A minibinder against a DUF4116 domain-containing protein

The surface covered by this binder is a patchwork. Exposed aromatic and aliphatic side chains lie among arginines and acidic residues, so a partner must offer both greasy contact and well-placed charge. The target is a DUF4116 domain-containing protein from Streptobacillus moniliformis, and the sequence shown may be one domain of it. The binder is a helical minibinder of 86 residues. The structures and outcomes below are computed by a prediction model, not measured, and real binding may differ.

Target sequence: MENIKITDKNKAMELLTKGFNNEVVLNGMPQVTDFSEELLADKEVAIALIKQYHHNYEFISEDLKKDKEIGRIYLDIEPRDFQNLHPELRDDFELSKMAVDKWIINLSFVSDRLKDNDEFMRPIIEKDDFRLRYASKRLQEQISKEKEENIGWNVKKDKQQELER

Starting binder sequence: GFEEVKKRFEELNEEVIKELDELIAADDVNFDKFEENFSRRFAEFLAENPGVTRAQVDELMNLYDKTMLELYPKYRAYERRKHLRQ

This is the structural model for those sequences.
């Protein structure tokens, strides 16, 4: 007899959210692989599965892996697993900022687009200059040039004041 | 010079990796505290070597980050095995 999958949404939600009921007591908590593909594509079911164990994210539908609310819930549970989120979520400004704020190591997994984004990267670098190395080559070169120009400007300003005396 | 400082930091990193392995074997891992302690030891290491240049600090930071990227998968694998035993 083949494996019988859980296909009814009301049943799935009862198993995932009600805690100890007769079926869970007798049979244990259902595994993510016990759910039909249709239920793994249902957002409410997917959220319940992720709240049960966030690595269940691996098994939800591809469309739901791109869902920003699911990404936020995932990161609220374990921000250090940001690298496992779908690339589209790692390209999202808000989620990526949230992840980096919670664990700076996540900066290496932020999208290349955000690593080249002034609004995203400059506040991080301003707070901690050592994080410049995570930025795109373009942004690293631009910020380095700006620092050289600021030094040059200060030297010119000091020479101007000296001459006016 | 800096090659000696870098070697000593690499030795610190190897010690930290060994410490995580010992905590895993003892089933006594609090990774948040472990990371805090490693971050503190890095800050102390920098304070003990004030002659390093900014570029040299960046290189040590790369080694720190690389070590963290080695440590976290070890912790995650342990946590996943512990979850499967429940």
């Amino acid at each position: 007899m083949e494996n019988i999958k859980i296909t009814d949404k009301n049943k799935a939600m009862e198993l995932l959210t009600k805690g100890f009921n007769n079926e869970v007591v007798l049979n244990g908590m259902p595994q993510v692989t016990d759910f039909s593909e249709e239920l793994l594509a249902d957002k409410e079911v997917a959220i319940a599965l992720i709240k049960q164990y966030h690595h269940n994210y691996e098994f939800i539908s591809e469309d739901l892996k791109k869902d920003k609310e699911i990404g936020r819930i995932y990161l609220d549970i374990e921000p250090r697993d940001f690298q496992n989120l779908h690339p589209e979520l790692r390209d999202d400004f808000e989620l990526s900022k949230m992840a980096v704020d919670k664990w700076i190591i996540n900066l290496s997994f932020v999208s290349d687009r955000l690593k080249d984004n002034d609004e995203f990267m400059r506040p991080i670098i301003e707070k901690d200059d050592f994080r410049l190395r995570y930025a795109s080559k373009r942004l690293q070169e631009q910020i380095s040039k700006e620092k050289e120009e600021n030094i040059g400007w200060n030297v010119k300003k000091d020479k101007q004041q000296e001459l006016e005396r | 010079g800096f090659e000696e400082v870098k070697k000593r930091f690499e030795e610190l990193n190897e010690e930290v990796i060994k410490e995580l392995d010992e905590l895993i074997a003892a089933d006594d891992v609090n990774f948040d505290k472990f990371e805090e302690n490693f971050s503190r030891r890095f800050a102390e290491f920098l304070a003990e070597n004030p002659g390093v240049t900014r570029a040299q600090v960046d290189e040590l930071m790369n080694l720190y980050d690389k070590t963290m990227l080695e440590l976290y998968p070890k912790y995650r694998a342990y946590e996943r095995r512990k979850h499967l035993r429940q």

In the starting model, two binder helices meet the target. On helix 2, Phe31 packs against target Arg80, Asp32 and Glu35 form salt bridges with that same arginine, and Glu35 also packs on and hydrogen-bonds to target Trp103. Helix 3 supplies the rest. Its first part, from Arg54 to Asp65, faces target Asp129, Phe130, Arg131 and Arg133. Its middle, Met68, Leu69 and Tyr72, covers target Ile105, Phe109, Trp103, Arg80 and Asp81. Its end, Arg76, Arg80 and His83, reaches target His55, Glu58, Glu78, Asp81 and Tyr53. Each candidate below is compared with the parent sequence, meaning the best design so far.

1. Asp32Phe + Glu35Ile + Leu69Ile. The comment attached to this candidate is that it seems to hurt binding badly, by prediction, so the parent sequence stays unchanged. In the parent, Asp32 and Glu35 on helix 2 both form salt bridges with target Arg80, and Glu35 also hydrogen-bonds to target Trp103. Leu69 on helix 3 packs on target Ile105 and Phe109. The model does not place the edited binder reliably, so its new contacts cannot be read. Phenylalanine and isoleucine carry no charge to pair with Arg80, which probably contributes, but the three edits cannot be separated.

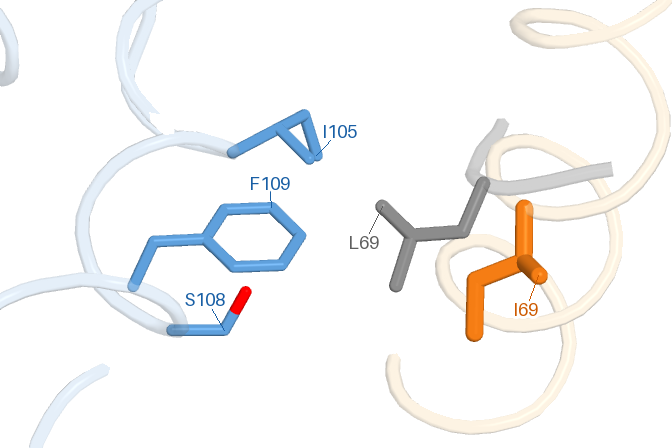
Leu69Ile near target Ile105, Ser108 and Phe109, with the old side chain in gray, the new one in orange and the target's residues in blue. Each close-up shows one of several predicted models, with close polar atoms joined by dashes; the description keeps to bonds found in a majority of the models.

2. Val52Ala. This candidate is classified, by prediction, as strongly affinity-enhancing, and the edit is carried into the parent sequence. Position 52 lies in the loop before helix 3 and has no steady contact with the target, either as valine or as alanine. The modelled changes appear elsewhere: Arg76 gains a hydrogen bond to target Gln83, Glu79 one to target Tyr53, and Arg80 one to target His55, while Asn62 loses its hydrogen bond to target Arg133. Nothing at position 52 itself explains the size of the gain. The smaller side chain may let the binder settle a little differently, but that is only a guess.

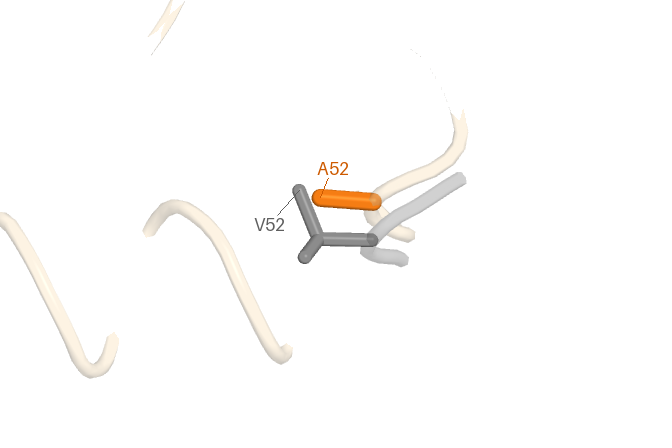
Val52Ala in the loop before helix 3, with no target residue close enough to be drawn.

3. Asp58Lys + Arg76Leu. Honestly, this candidate looks like a large step backward in the predictions, and the parent sequence is kept. Both positions are on helix 3. Asp58 packs on target Phe130 and forms a salt bridge with target Arg133; Arg76 packs on target His55, pairs with target Asp81 and hydrogen-bonds to target Gln83. With the edits in place, the modelled complex is too uncertain to show what replaces these contacts. The likely problem is charge: lysine would bring a positive group towards Arg133, and leucine cannot pair with Asp81. Which edit costs more is unknown.

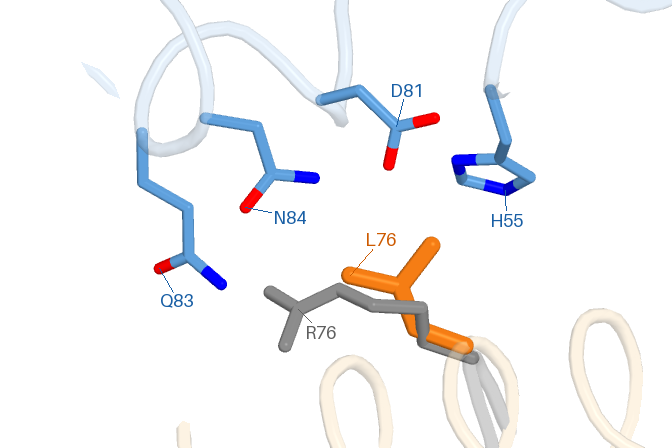
Arg76Leu near target His55, Asp81, Gln83 and Asn84.

4. Arg54Met + Asp65Asn. This candidate is predicted to engage the target far less strongly than the parent sequence does, and neither edit is kept. Arg54, near the start of helix 3, packs on and forms a salt bridge with target Asp129, although it also sits close to the like-charged target Lys147. Asp65, further along the helix, packs on target Ile105 and Phe130, pairs with target Arg131 and hydrogen-bonds to target Tyr134. No dependable arrangement emerges for the edited pair. Both edits remove a charge that has an opposite partner on the target, a plausible reason for the loss, though the two are not tested apart.

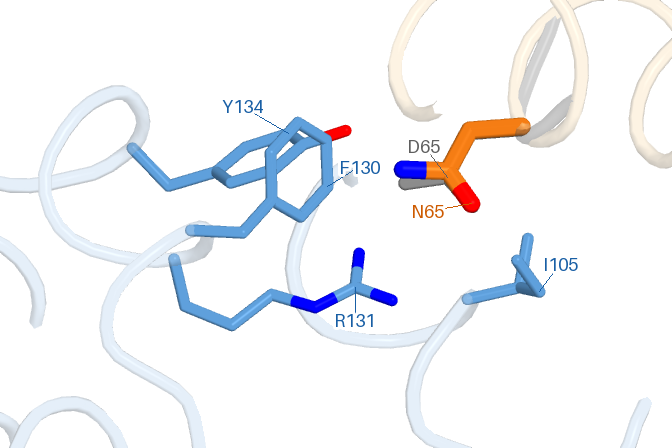
Asp65Asn near target Ile105, Phe130, Arg131 and Tyr134.

5. Arg54Tyr + Leu69Lys + Arg80Asn. Should the binder carry these three edits, its affinity for the target is expected to fall steeply, so the parent sequence stands. Arg54 pairs with target Asp129, Leu69 packs on target Ile105 and Phe109, and Arg80, near the end of helix 3, packs on and hydrogen-bonds to target His55 while pairing with target Glu58. The model gives no trustworthy picture of the new side chains. Lysine at 69 would put a charge against an apolar patch, which is the most obvious concern, but the result belongs to the trio.

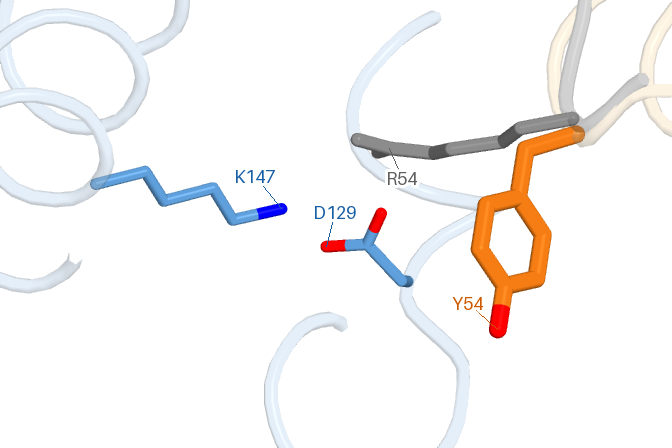
Arg54Tyr near target Asp129 and Lys147.

6. Leu69Met + Tyr72Phe. As a variant of the parent sequence, this candidate is predicted to be a much weaker binder of the target, and it is set aside. Here the new contacts can be read. Met69 keeps target Phe109 but trades Ile105 for Ser108. Phe72 still packs on target Arg80, Asp81 and Trp103, and adds Glu78, but the hydrogen bond from Tyr72 to Asp81 is gone, since phenylalanine has no hydroxyl. The hydrogen bonds of Arg76 to target Gln83, Glu79 to Tyr53 and Arg80 to His55 also disappear. New packing by Val57 on Phe130 and by Met61 on Arg131, and a hydrogen bond from Arg76 to target His54, do not appear to compensate.

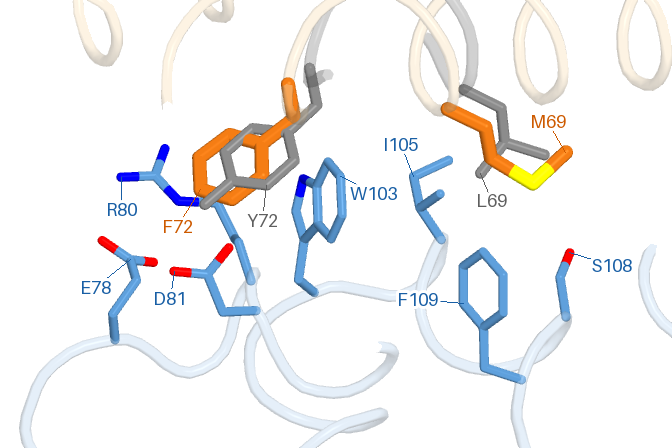
Tyr72Phe and Leu69Met near target Glu78, Arg80, Asp81, Trp103, Ile105, Ser108 and Phe109.

7. Leu69Phe + His83Phe. The comment here is that the pair seems to hurt binding, by prediction, and the parent sequence remains. Phe69 packs on target Ile104, Ile105, Phe130 and Tyr134, losing Phe109. Phe83, near the end of helix 3, keeps the packing of His83 on target Tyr53 and adds His55 and Phe59. Both positions therefore touch more residues than before, yet the binder as a whole sits differently on the target. The larger ring at 69 may not fit the original arrangement, though the shift cannot be assigned to either edit.

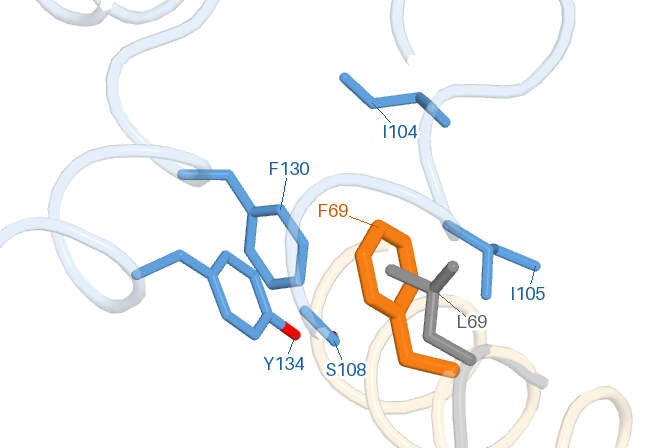
Leu69Phe near target Ile104, Ile105, Ser108, Phe130 and Tyr134.

8. His83Met. This candidate is classified, by prediction, as strongly affinity-reducing, and histidine is retained. In the parent sequence, His83 packs on target Tyr53 at the far end of the interface. The model cannot settle on a pose for the methionine version, so the fate of that contact is unknown. Because this edit stands alone, the predicted loss does belong to it. Methionine lacks both the aromatic ring and the polar nitrogens of histidine, and either may matter beside a tyrosine.

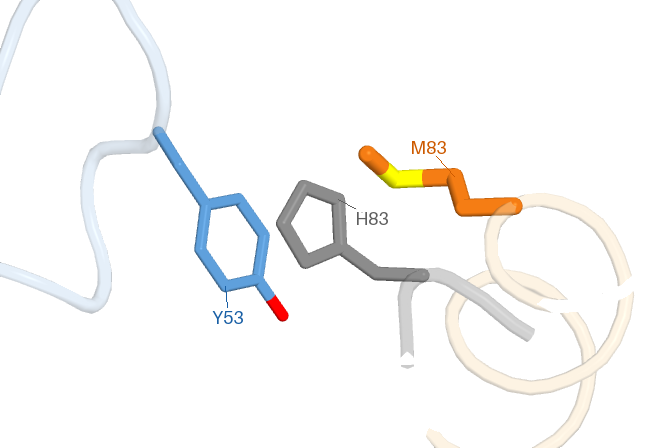
His83Met near target Tyr53.

9. Arg54Tyr + Val57Met + Arg80Tyr. Honestly, this candidate looks like an improvement in the predictions, and all three edits enter the parent sequence. Tyr54 gives up the salt bridge with target Asp129 but hydrogen-bonds to that residue, including its backbone, and packs on both Asp129 and Phe130. It also removes a positive charge from the neighbourhood of target Lys147. Met57, where valine had no steady contact, packs on Phe130. Tyr80 loses the salt bridge with target Glu58 and the hydrogen bond to His55, but packs on Tyr53 and His55. Added aromatic and apolar contact may outweigh the lost charge pairs; the share of each edit is unresolved. Arg54Tyr also appeared in candidate 5, so its effect may depend on its companions.

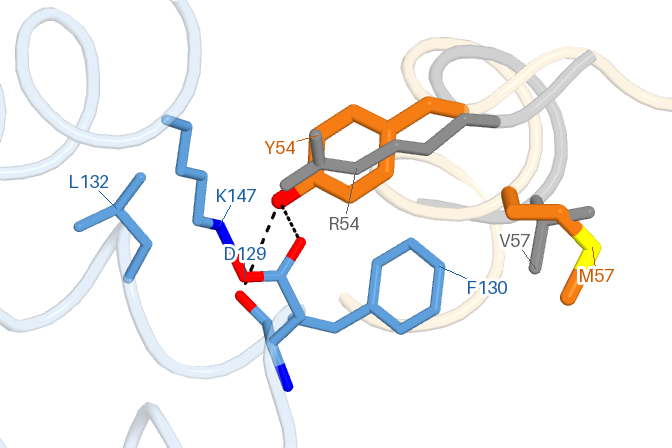
Arg54Tyr and Val57Met near target Asp129, Phe130, Leu132 and Lys147.

10. Phe31Met + Arg76Tyr + His83Phe. This candidate is predicted to engage the target far less strongly than the parent sequence does, and the parent is unchanged. Phe31 on helix 2 packs on target Arg80. Arg76 now packs on target His55 and Asp81, forms salt bridges with Glu58 and Asp81, and hydrogen-bonds to Tyr74. His83 packs on Tyr53. The edited complex is not modelled with enough certainty to read its contacts. Tyrosine cannot supply the positive charge that Arg76 offers two acidic residues, a likely but unisolated cause.

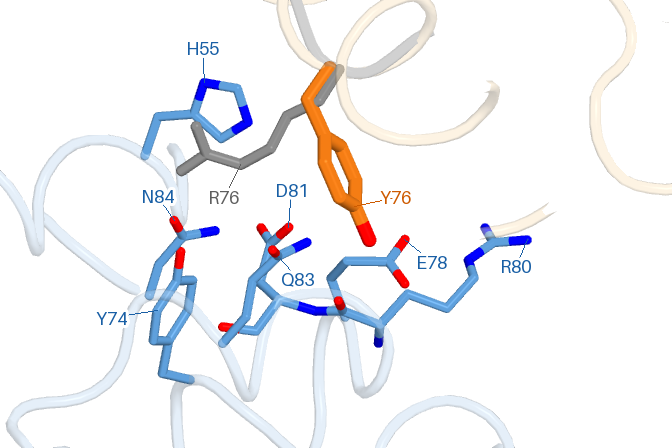
Arg76Tyr near target His55, Tyr74, Glu78, Arg80, Asp81, Gln83 and Asn84.

11. Glu59Gln + Arg76Tyr + Glu79Lys. Should the binder carry these edits, its affinity for the target is expected to fall sharply, and none is adopted. Glu59 has no steady contact with the target. Arg76 holds the acidic pair Glu58 and Asp81, as before, and Glu79, one turn of helix 3 away, packs on and hydrogen-bonds to target Tyr53. The prediction again leaves the new contacts undefined. Loss of the positive charge at 76 is a reasonable suspect, as in candidate 10, but Glu79Lys changes a contact residue too.

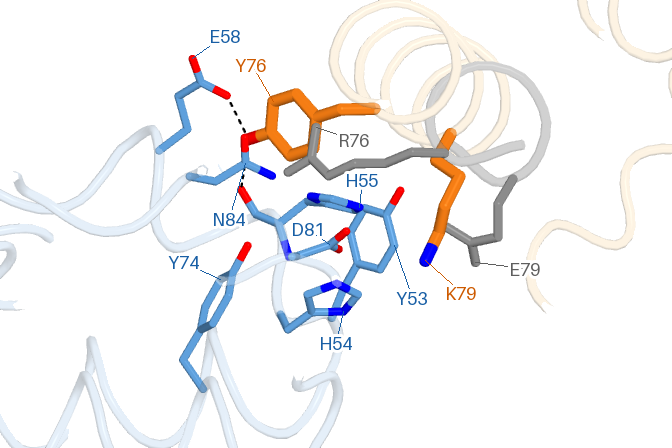
Arg76Tyr and Glu79Lys near target Tyr53, His54, His55, Glu58, Tyr74, Asp81 and Asn84.

12. Met61Phe + Asn62Ser. As a variant of the parent sequence, this candidate is predicted to be a stronger binder of the target, and both edits are carried forward. Met61, on helix 3, packs on target Phe130; Phe61 does so too and also reaches Arg131. Asn62 packs on target Arg133, whereas the shorter Ser62 makes only marginal contact with it. One hydrogen bond between Tyr54 and target Asp129 is also lost. The broader aromatic surface at 61 may account for the gain, but the pair was tried only together.

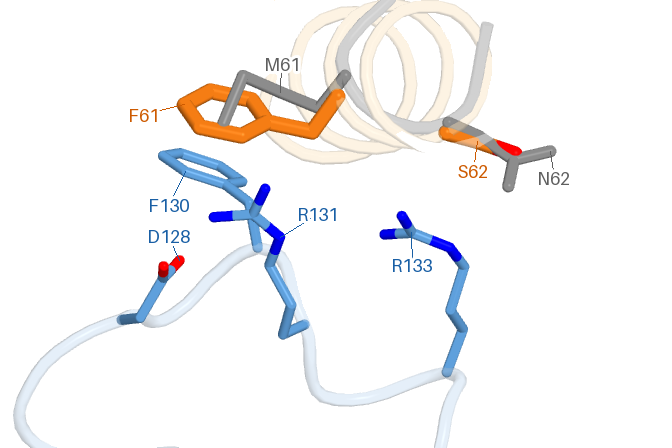
Met61Phe and Asn62Ser near target Asp128, Phe130, Arg131 and Arg133.

13. Glu35Lys + Tyr64Glu + Leu84His. The comment attached to this candidate is that it seems, by prediction, to hurt binding severely, and the parent sequence is retained. Glu35 loses its salt bridge with target Arg80 and its contacts with Trp103; Lys35 instead places a like charge near Arg80. Tyr64 gives up a marginal contact with target Arg131, and His84 exchanges a slight contact with Gln31 for packing on Tyr53. Phe61 also loses Arg131, and Arg76 swaps its hydrogen bond to Tyr74 for one to His55. Repulsion at Arg80 is the clearest likely cost, though the edits came together.

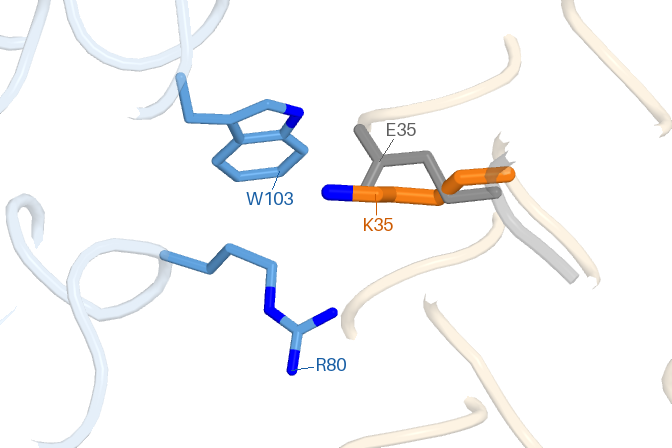
Glu35Lys near target Arg80 and Trp103.

14. Leu69Tyr. This candidate is classified, by prediction, as strongly affinity-reducing, and leucine stays. Leu69 sits mid-helix, packed on target Ile105 and Phe109. With tyrosine there, the model commits to no clear pose, so the replacement contacts are unknown. As a single edit, it ties the predicted loss to this position. Tyrosine is bulkier than leucine and brings a polar hydroxyl to an apolar contact, and either property could be the difficulty.

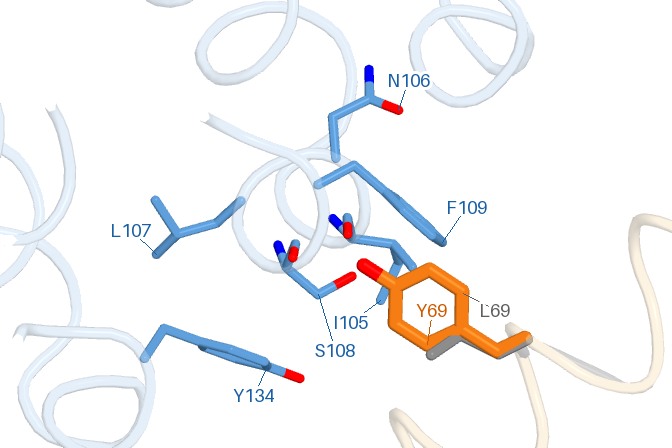
Leu69Tyr near target Ile105, Asn106, Leu107, Ser108, Phe109 and Tyr134.

15. Thr53Ser + His83Arg. Honestly, this candidate looks like a step backward in the predictions, and the parent sequence stands. Thr53, in the loop before helix 3, has no steady target contact, and neither does Ser53. Arg83 still packs on target Tyr53 and gains a hydrogen bond to the backbone of target Gln52, while Arg76 loses its hydrogen bond to Tyr74. The local contacts at 83 look no poorer than before, so they do not explain the decline.

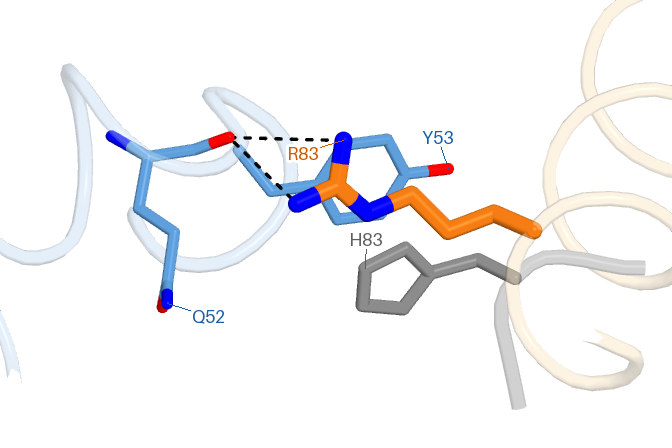
His83Arg near target Gln52 and Tyr53.

The best design overall is candidate 12, which joins Val52Ala, Arg54Tyr, Val57Met, Arg80Tyr, Met61Phe and Asn62Ser. It is predicted to be far better than the starting binder, with a confidently modelled interface.

Final binder sequence: GFEEVKKRFEELNEEVIKELDELIAADDVNFDKFEENFSRRFAEFLAENPGATYAQMDELFSLYDKTMLELYPKYRAYEYRKHLRQ

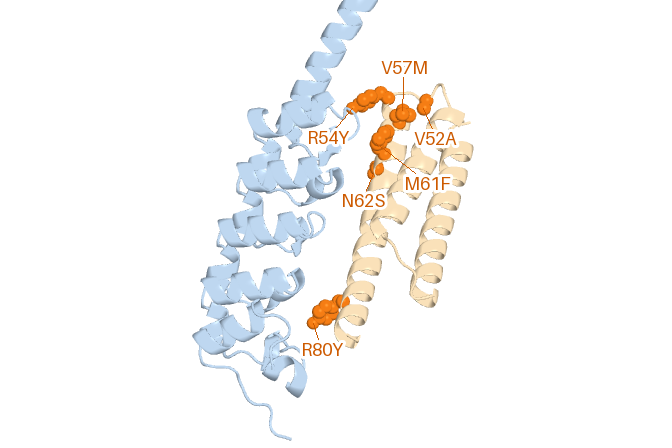
The whole final complex, with the target in pale blue, the binder in pale orange and the side chains that differ from the start as orange spheres.

What this target wants from a binder, as far as the predictions favor anything, is apolar contact framed by matched charge. On helix 2, acidic residues at 32 and 35 suit target Arg80; every candidate that replaced them fared much worse, though always with other edits. On helix 3, Asp58 and Asp65 face target arginines and are best left acidic, while Arg76 answers Glu58 and Asp81; leucine and tyrosine there both appeared only in failing combinations.

Leu69 deserves the most caution. Isoleucine, lysine, methionine, phenylalanine and tyrosine all accompanied predicted losses, and tyrosine did so alone. His83 is similar: methionine alone was much worse, and phenylalanine and arginine did no better in company. Tyr72 is best kept, since its hydroxyl reaches Asp81, although its removal was tested only alongside a change at 69.

Around target Phe130, the predictions favor larger apolar or aromatic side chains: tyrosine at 54, methionine at 57 and phenylalanine at 61. Tyrosine at 80 suits the area near Tyr53 and His55. These gains came in groups, so individual credit stays open. Finally, Val52Ala is a reminder that a residue without target contact can still matter, even when the contacts do not say why.